# Antibody mutations at the surface of an LprI-domain protein

The target, a lysozyme inhibitor LprI N-terminal domain-containing protein from Hyphomicrobiaceae: MIKMFYARSVIRPTAVAVLLALSTSAMTVSSAQAASHPSFNCRYADHITEYAICSSYWLGKLDRRMAYWFRKSMIRARHFGYARQERHEQRAWLRQRKACGGYKKCIARKYRQRIRILRNRATHV

The starting antibody Fv: VH: QVQLLQGGAGLLKPSETLSLTCAVYGGSFSGYFWSWIRQPPGKGLEWIGEIDPFGRISYNPSLESRISISVDTSKNQVFLRVRFVTAADTAVYFCSGFSNKIGGRQVSDIWGQGTMVTVSS VL: DIVMTQSPLSLPVTPGEPASISCRSSQSLEDFYGDSILVWYLQKPGQAPHLLIYLASNRFSGVPGRFSGSGSGTDFTLKISRVEVEDVGVYYCMQDFQSPATFGQGTKLEIK

Computed backbone of the complex, before any changes:
């Protein structure tokens, strides 16, 4: 992100999404913009952690990746009868992420750790 | 209190470009989700698009090829442009602003008064 | 697009009596964190819509306590415990879970 500061910083603070929209206005603009949004609606964010995620392209991407693997993990959890436990663990993890406050490096670390766990569960029995 | 004042042309011919302005006054422009919504006479509401506080823009896919939303932060203004209008674009157009609790602010929901736009047949 | 279906579309009510409006979505509005991204608006005659309820059940500041929202997933309800004359207008539910945001058809509440 920082090494791409010119493009991302300009886009983040000044709403110059025109460059991204122009680059993807043909057929793929929506998918690129969707990949930059987290899986939750930032409009209804009510905690500093969610705000930090909403203000960062890369944290938004990590959030969507974690949400993807959670959905995959839940498919297996329902099949094998531990869906309630998986939901409970996810809620506990969300509290751990919330404990990062607004510190983006902390939040990113929590996401990477959680993605690894969920991916392993989704692909192993 | 933050308030919205709408401006722009109300009567258009087919194929013209609709340009609407939403001026924000009485408070901070930053931290708001700015949206455009329209309502054809006697009909329901249709979401047009929004720009979030981080500059991300989302458009209704049904209109995306013809619309643009932008802001001028130095003038505290939000803009909507709709190209190649037809009679189907006849509606009251609303701008709306929303802010959440982050940063110690209360949830805020504010709407402009609406601008009637008529596209002649 | 997510289709939002309201019922009833017309709701005549005697002042002082309860009212209930149903909103159903074509798919779940529950986000990853367990919140249902469902909003209720009231549009009084000649006015812009104004927010009543967000996140299915959170009452917006200044909205009278007689208004309440409930439901999750695909099935939502707005209740008015005692309708007052000032409550007339068209009630819209809206999903803000997935772009584009989409509205129900509206429920016109009017006094018998």

The site comprised a target loop running from His37 to Asp46 and the helices around it. The heavy chain (HC) met Arg43 and the helix bearing Tyr51, while the light chain (LC) met Tyr44 and the helices bearing Phe70 and Arg97. Antibody residues are labelled HC or LC and numbered sequentially along each chain; other residues belong to the target.

All structures and binding outcomes here were computed, and none was measured experimentally. Each trial was compared with the parent, the best design up to that point.

## The CDR1 loops

The first trial changed LC aspartate 35 to lysine, at a CDR1 position with no stable target contact. Carrying this mutation, the binder formed a stronger predicted interaction than the parent, and it became the new parent. In a shifted pose, LC Lys35 made salt bridges with target Asp46 and Glu50 and hydrogen-bonded to the Tyr44 backbone. A long, positive side chain probably suited this acidic patch better than a short, negative one.

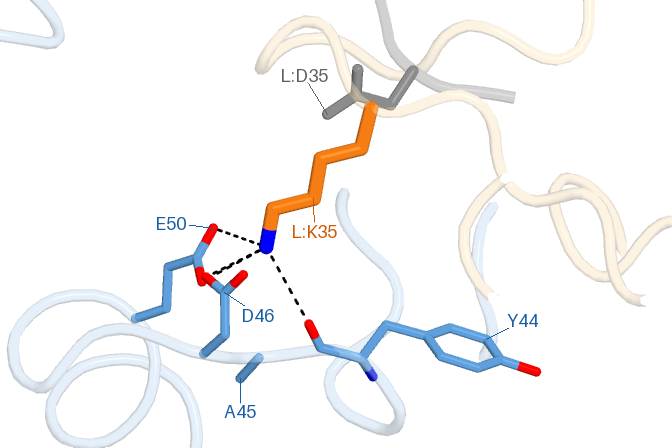
LC aspartate 35 to lysine near target Tyr44, Asp46 and Glu50, with the old side chain gray, the new one orange and target residues blue. These views use one predicted model apiece and draw its polar contacts as dashes; the discussion ignores those that don't recur across predictions.

The next trial changed HC serine 30 to glycine, also a CDR1 position without lasting contact. The predicted effect was that binding became neither stronger nor weaker, and the parent was retained. The glycine also stayed clear of the target, although HC Arg56 gained a hydrogen bond to the Ser36 backbone.

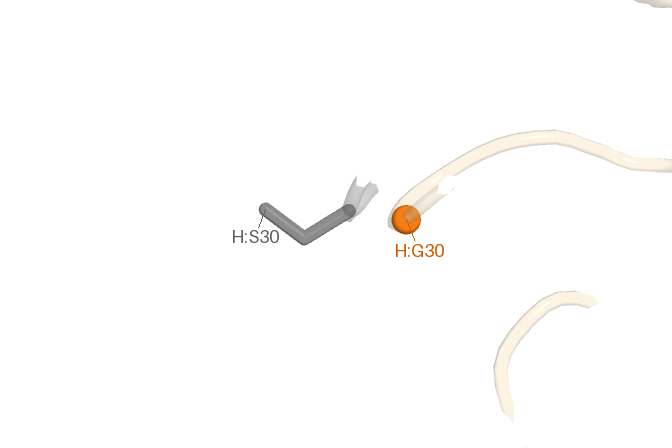
HC serine 30 to glycine, with no target residue close enough to be drawn.

## Around target Arg43 and Tyr44

One trial combined LC lysine 35 to asparagine, aspartate 96 to glutamate and phenylalanine 97 to leucine. The lysine had engaged the acidic patch; the aspartate, in CDR3, had paired with Arg43 and hydrogen-bonded to Asn41 and Tyr44; the phenylalanine had no steady contact. The variant was predicted to reduce binding and was dropped. LC Glu96 preserved the salt bridge and LC Leu97 made no contact, but LC Asn35 lost the lysine's interactions. That loss was a plausible cause, though it was not isolated.

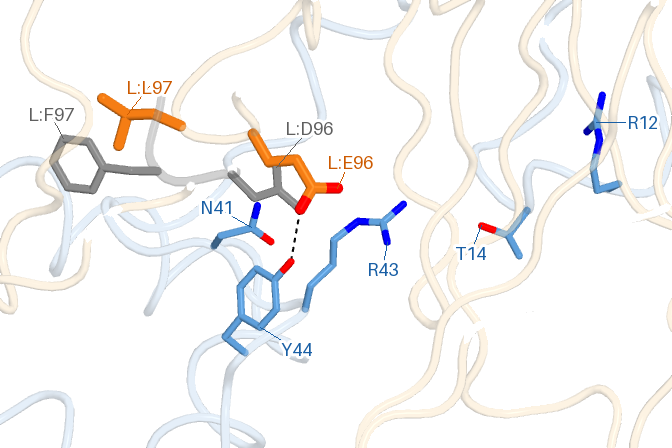
LC aspartate 96 to glutamate and phenylalanine 97 to leucine, with target Asn41, Arg43 and Tyr44.

LC tyrosine 54 to histidine, in the framework, was paired with LC methionine 94 to phenylalanine, in CDR3. Both original residues had only grazed Tyr44. With these mutations, the modelled interaction was far weaker than the parent's, and neither was kept. Neither new residue held a contact, LC Val39 left Tyr44, and HC Asn100 lost its bond to the Cys42 backbone. The surroundings of Tyr44 may have been disturbed, but the contacts did not fully explain so large a loss.

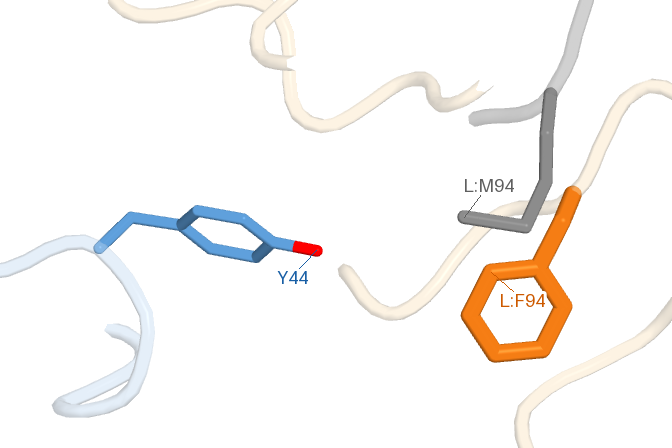
LC methionine 94 to phenylalanine beside target Tyr44.

A trial in HC CDR2 changed glutamate 50 to tyrosine, aspartate 52 to glutamate and tyrosine 59 to alanine. Only the glutamate had a steady contact, a salt bridge with Arg43. The expected effect was much weaker binding, so the parent stood. HC Tyr50 made no stable contact, while HC Glu52 and HC Ala59 merely brushed His37 and Ala32, respectively. Depriving Arg43 of an acidic partner was the most likely of the possible causes.

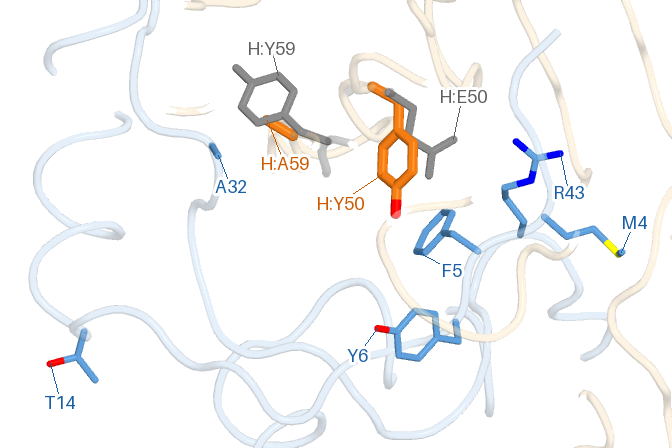
HC glutamate 50 to tyrosine and tyrosine 59 to alanine, with target Ala32 and Arg43.

## The helical face and the central loop

HC serine 30 to glycine was tried again, with LC phenylalanine 32 to valine and LC phenylalanine 97 to tyrosine. Of the old residues, only LC Phe32 had engaged the target, lying against Phe70, Gln90 and Leu94. This variant improved predicted binding, and all three mutations were carried forward. LC Val32 settled against Ala67, Phe70 and Arg71, and LC Tyr97 hydrogen-bonded to Arg71, although LC Lys35 lost its bonds to Tyr44 and Asp46. Because the glycine alone had been neutral, the gain probably came from the LC mutations and their engagement of Arg71.

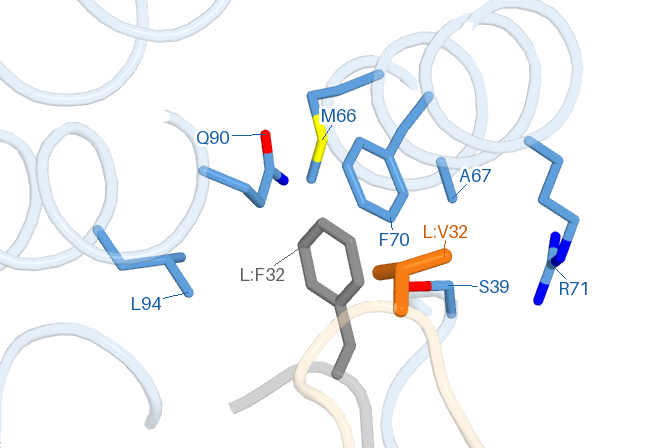
LC phenylalanine 32 to valine, with target Ala67, Phe70, Arg71, Gln90 and Leu94.

The following trial changed HC phenylalanine 33 to tyrosine, HC phenylalanine 98 to tryptophan and LC aspartate 96 to isoleucine. Both rings had rested against Arg43, and the aspartate had formed a salt bridge with it. The resulting binder formed a far weaker computed interaction than the parent and was set aside. The new rings hydrogen-bonded to the Arg43 backbone, but LC Ile96 could not pair with its charge, and the bond from HC Ser35 to Arg43 disappeared. Backbone bonds and extra bulk apparently did not compensate for lost polar partners of the arginine side chain.

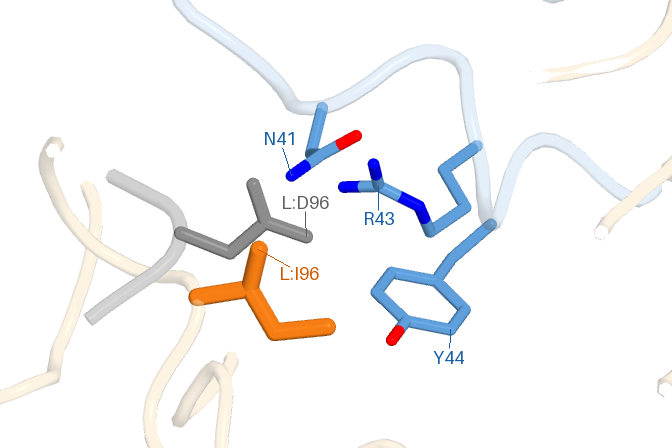
LC aspartate 96 to isoleucine, with target Asn41, Arg43 and Tyr44.

HC glycine 55 to serine and HC phenylalanine 98 to isoleucine were combined with LC tyrosine 33 to phenylalanine. The glycine had no stable contact, and the phenylalanine lay against Arg43 and Tyr44. The tyrosine sat among Phe40, Met66, Leu94 and Arg97 and hydrogen-bonded to Asp63 and Arg97. The predicted effect was that binding became much weaker, and the parent was unchanged. HC Ser55 made no contact and HC Ile98 kept the same neighbours, but LC Phe33 lost the hydrogen bonds. The missing hydroxyl was a likely contributor, though smaller bulk at HC 98 may also have mattered.

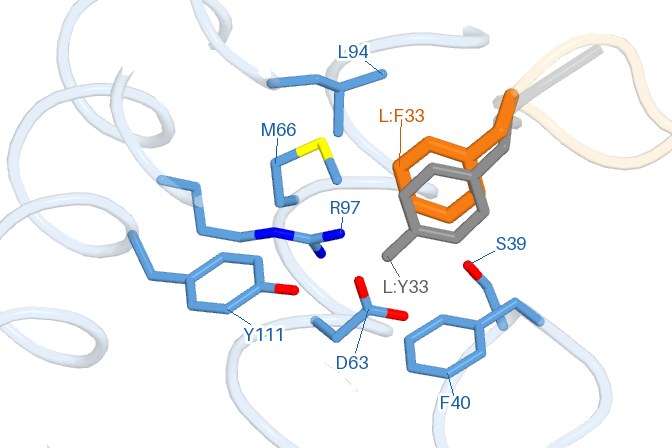
LC tyrosine 33 to phenylalanine, with target Phe40, Asp63, Met66, Leu94 and Arg97.

## The flanks of the central loop

Another trial changed HC phenylalanine 54 to leucine, HC serine 58 to lysine and LC tyrosine 54 to arginine. The phenylalanine had covered Tyr51, Cys54 and Ser55, the serine had skimmed His37, and the tyrosine had leaned on Tyr44. The variant did essentially nothing to modelled binding and was not adopted. HC Leu54 moved to Ala35, HC Lys58 grazed Asn41, and LC Arg54 kept Tyr44 while bonding to the Arg43 backbone. HC Lys101 and HC Ile102 picked up Tyr51 and Cys54, respectively, so gains may have offset losses.

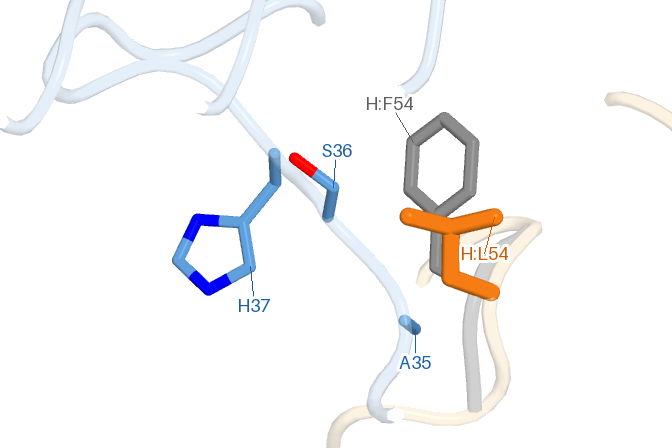
HC phenylalanine 54 to leucine near target Ala35, Ser36 and His37, with the old binder laid onto the new pose.

LC tyrosine 97 to leucine altered the residue hydrogen-bonded to Arg71. Carrying it, the binder formed a weaker predicted interaction than the parent, and the tyrosine stayed. The leucine made no stable contact, LC Val32 lost Arg71, and LC Tyr54 lost Tyr44. This single mutation suggested that the tyrosine's reach and hydroxyl helped seat the LC against the helix.

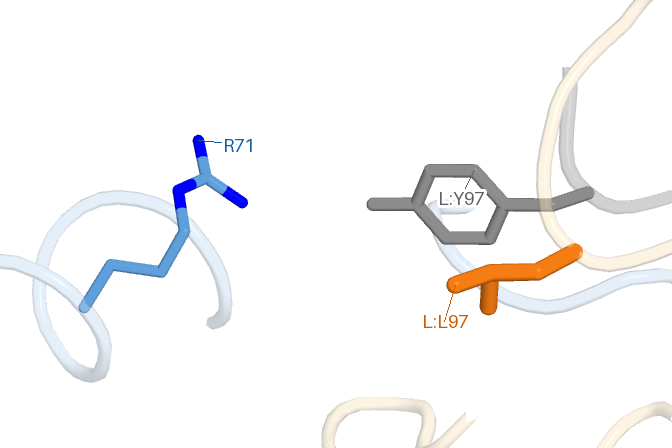
LC tyrosine 97 to leucine near target Arg71.

HC phenylalanine 98 to tryptophan returned, now with LC aspartate 31 to leucine. The phenylalanine had contacted Arg43 and Tyr44, and the aspartate had lightly touched Ser39 and Phe40. The predicted effect was weaker binding, and both mutations were discarded. The tryptophan again bonded to the Arg43 backbone and the leucine met Phe40, but LC Val32 lost Arg71, LC Tyr33 lost its packing against Arg97, and HC Lys101 left Asp46. The added bulk may have displaced useful contacts nearby.

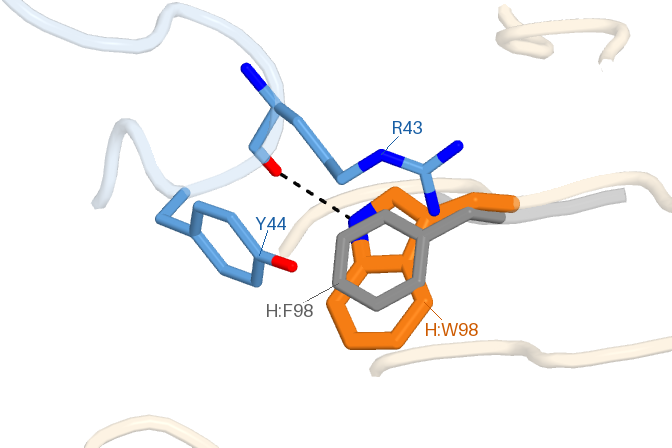
HC phenylalanine 98 to tryptophan, with target Arg43 and Tyr44.

HC serine 58 to aspartate was tested with LC isoleucine 37 to leucine. The serine had only brushed His37, and the isoleucine had rested on Tyr44. Relative to the parent, the variant improved computed binding and so replaced it. LC Leu37 contacted both Asn41 and Tyr44, whereas HC Asp58 had no steady contact. HC Arg56 traded its backbone bond at Cys54 for one at Ser36. A closer fit of the leucine was plausible, but the two mutations were not separated.

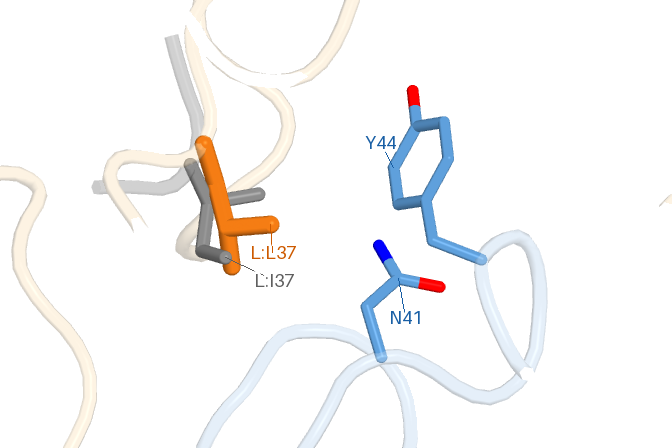
LC isoleucine 37 to leucine, with target Asn41 and Tyr44.

A trial in the CDR3 loops changed HC serine 108 to threonine, LC aspartate 96 to glutamate and LC serine 99 to threonine. Neither serine had held a contact; the aspartate had engaged Asn41, Arg43 and Tyr44. With these mutations, the predicted interaction was stronger than the parent's, and all were kept. The glutamate preserved those contacts and the threonines made none. As the pose shifted, HC Asp58 hydrogen-bonded to His37 and HC Arg56 regained the Cys54 backbone, so the benefit may have been indirect. The glutamate had also appeared in an earlier, unfavorable combination and could not be credited alone.

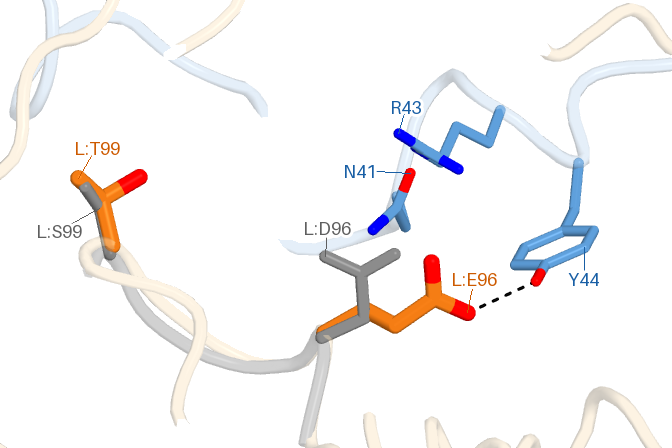
LC aspartate 96 to glutamate and serine 99 to threonine near target Asn41, Arg43 and Tyr44, with the old binder laid onto the new pose.

## HC CDR2 and the region around target His37

HC isoleucine 57 to glutamate altered a residue in marginal contact with Gln33. Binding was predicted to be neither stronger nor weaker, and the parent remained. The glutamate found no partner, while HC Arg56 exchanged contacts at His37 and Cys54 for packing against Ala35 and Cys42. The side chain at HC 57 seemed to contribute little.

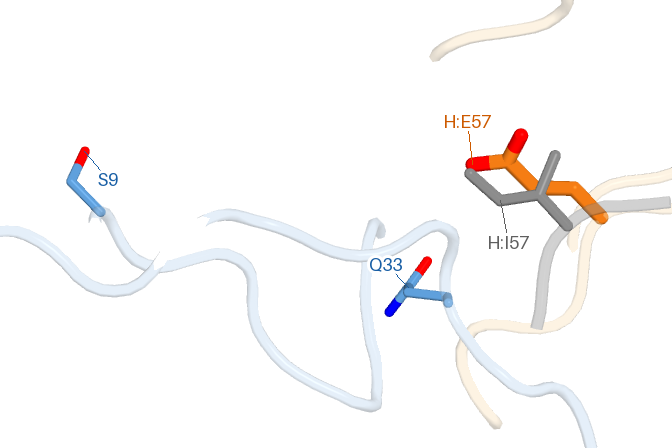
HC isoleucine 57 to glutamate, with target Ser9 and Gln33.

HC isoleucine 51 to leucine, proline 53 to phenylalanine and arginine 56 to phenylalanine were introduced together. The isoleucine had lain against Tyr6, the proline had grazed Phe5 and Tyr6, and the arginine had hydrogen-bonded to His37 and the Cys54 backbone. The variant sharply reduced modelled binding and was dropped. HC Leu51 lost contact, HC Phe53 met Tyr51, and HC Phe56 lay against Ala34 and Ala35. Nonpolar contacts probably could not replace the arginine's bonds, and removing the proline may have reshaped the loop.

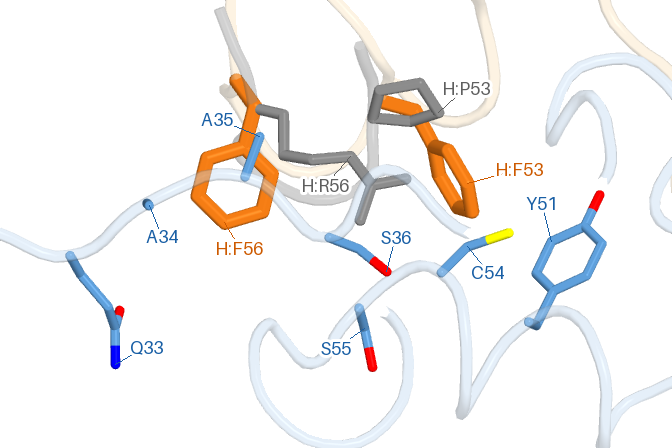
HC arginine 56 to phenylalanine and proline 53 to phenylalanine, with target Ala34, Ala35, Tyr51 and Cys54.

HC arginine 56 to lysine was paired with LC tyrosine 33 to asparagine. The arginine had bonded to His37 and Cys54; the tyrosine had bonded to Asp63 and Arg97 and lain against Phe40 and Leu94. Carrying both mutations, the binder formed a far weaker predicted interaction than the parent, which was retained. The lysine touched Ala35 and His37 without hydrogen bonds, and HC Asp58 lost His37. The asparagine kept Phe40 and bonded to target Glu50 and Arg97, but lost Asp63 and Leu94. Charge or polarity alone seemed insufficient, though either mutation could have dominated.

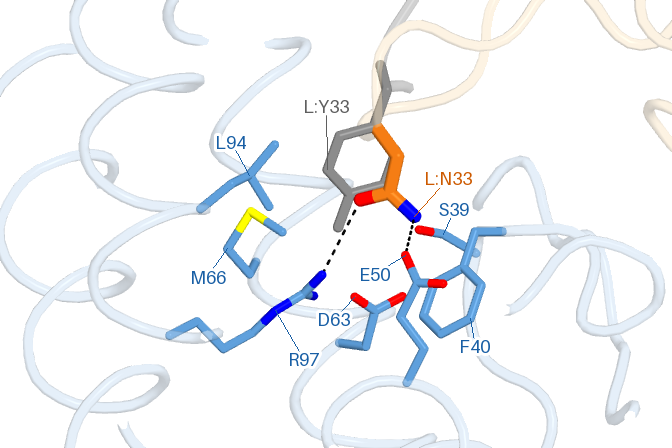
LC tyrosine 33 to asparagine, with target Phe40, Glu50, Asp63, Leu94 and Arg97.

## The resulting complex

The best design overall: VH: QVQLLQGGAGLLKPSETLSLTCAVYGGSFGGYFWSWIRQPPGKGLEWIGEIDPFGRIDYNPSLESRISISVDTSKNQVFLRVRFVTAADTAVYFCSGFSNKIGGRQVTDIWGQGTMVTVSS VL: DIVMTQSPLSLPVTPGEPASISCRSSQSLEDVYGKSLLVWYLQKPGQAPHLLIYLASNRFSGVPGRFSGSGSGTDFTLKISRVEVEDVGVYYCMQEYQTPATFGQGTKLEIK

It differed from the start at HC Gly30, Asp58 and Thr108 and at LC Val32, Lys35, Leu37, Glu96, Tyr97 and Thr99. Its predicted binding was far stronger, and its interface was modelled with confidence. The modelled contacts included HC Phe29, Ile51, Val71 and Thr73 against target Tyr6.

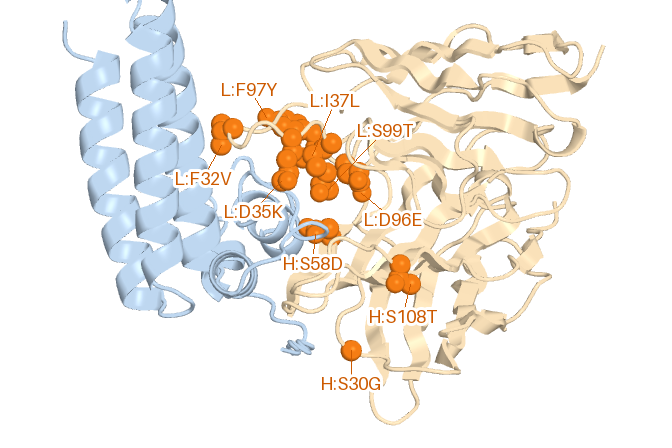
The whole final complex, with the target pale blue, the binder pale orange and side chains that differ from the start as orange spheres.

## What the target wants from a binder

The predictions favored surrounding target Arg43 with acids at HC 50 and LC 96, a hydroxyl at HC 35, and phenylalanines at HC 33 and 98. Neighbouring Tyr44 suited hydrophobic contacts, including leucines at LC 37 and 55.

On the helices, they favored tyrosine at LC 33, combining packing with bonds to Asp63 and Arg97, and tyrosine at LC 97 for Arg71, accompanied by valine at LC 32. Near His37, the preferred arrangement was arginine at HC 56 with aspartate at HC 58. Lysine was preferred to aspartate at LC 35, although its salt bridges did not persist in the final model.

The predictions argued against removing either acid from Arg43, replacing HC Arg56 or the tyrosines at LC 33 and 97, resizing HC Phe98, or pairing histidine at LC 54 with phenylalanine at LC 94. Apart from LC 97, these cautions came from combined mutations and were less certain for individual positions.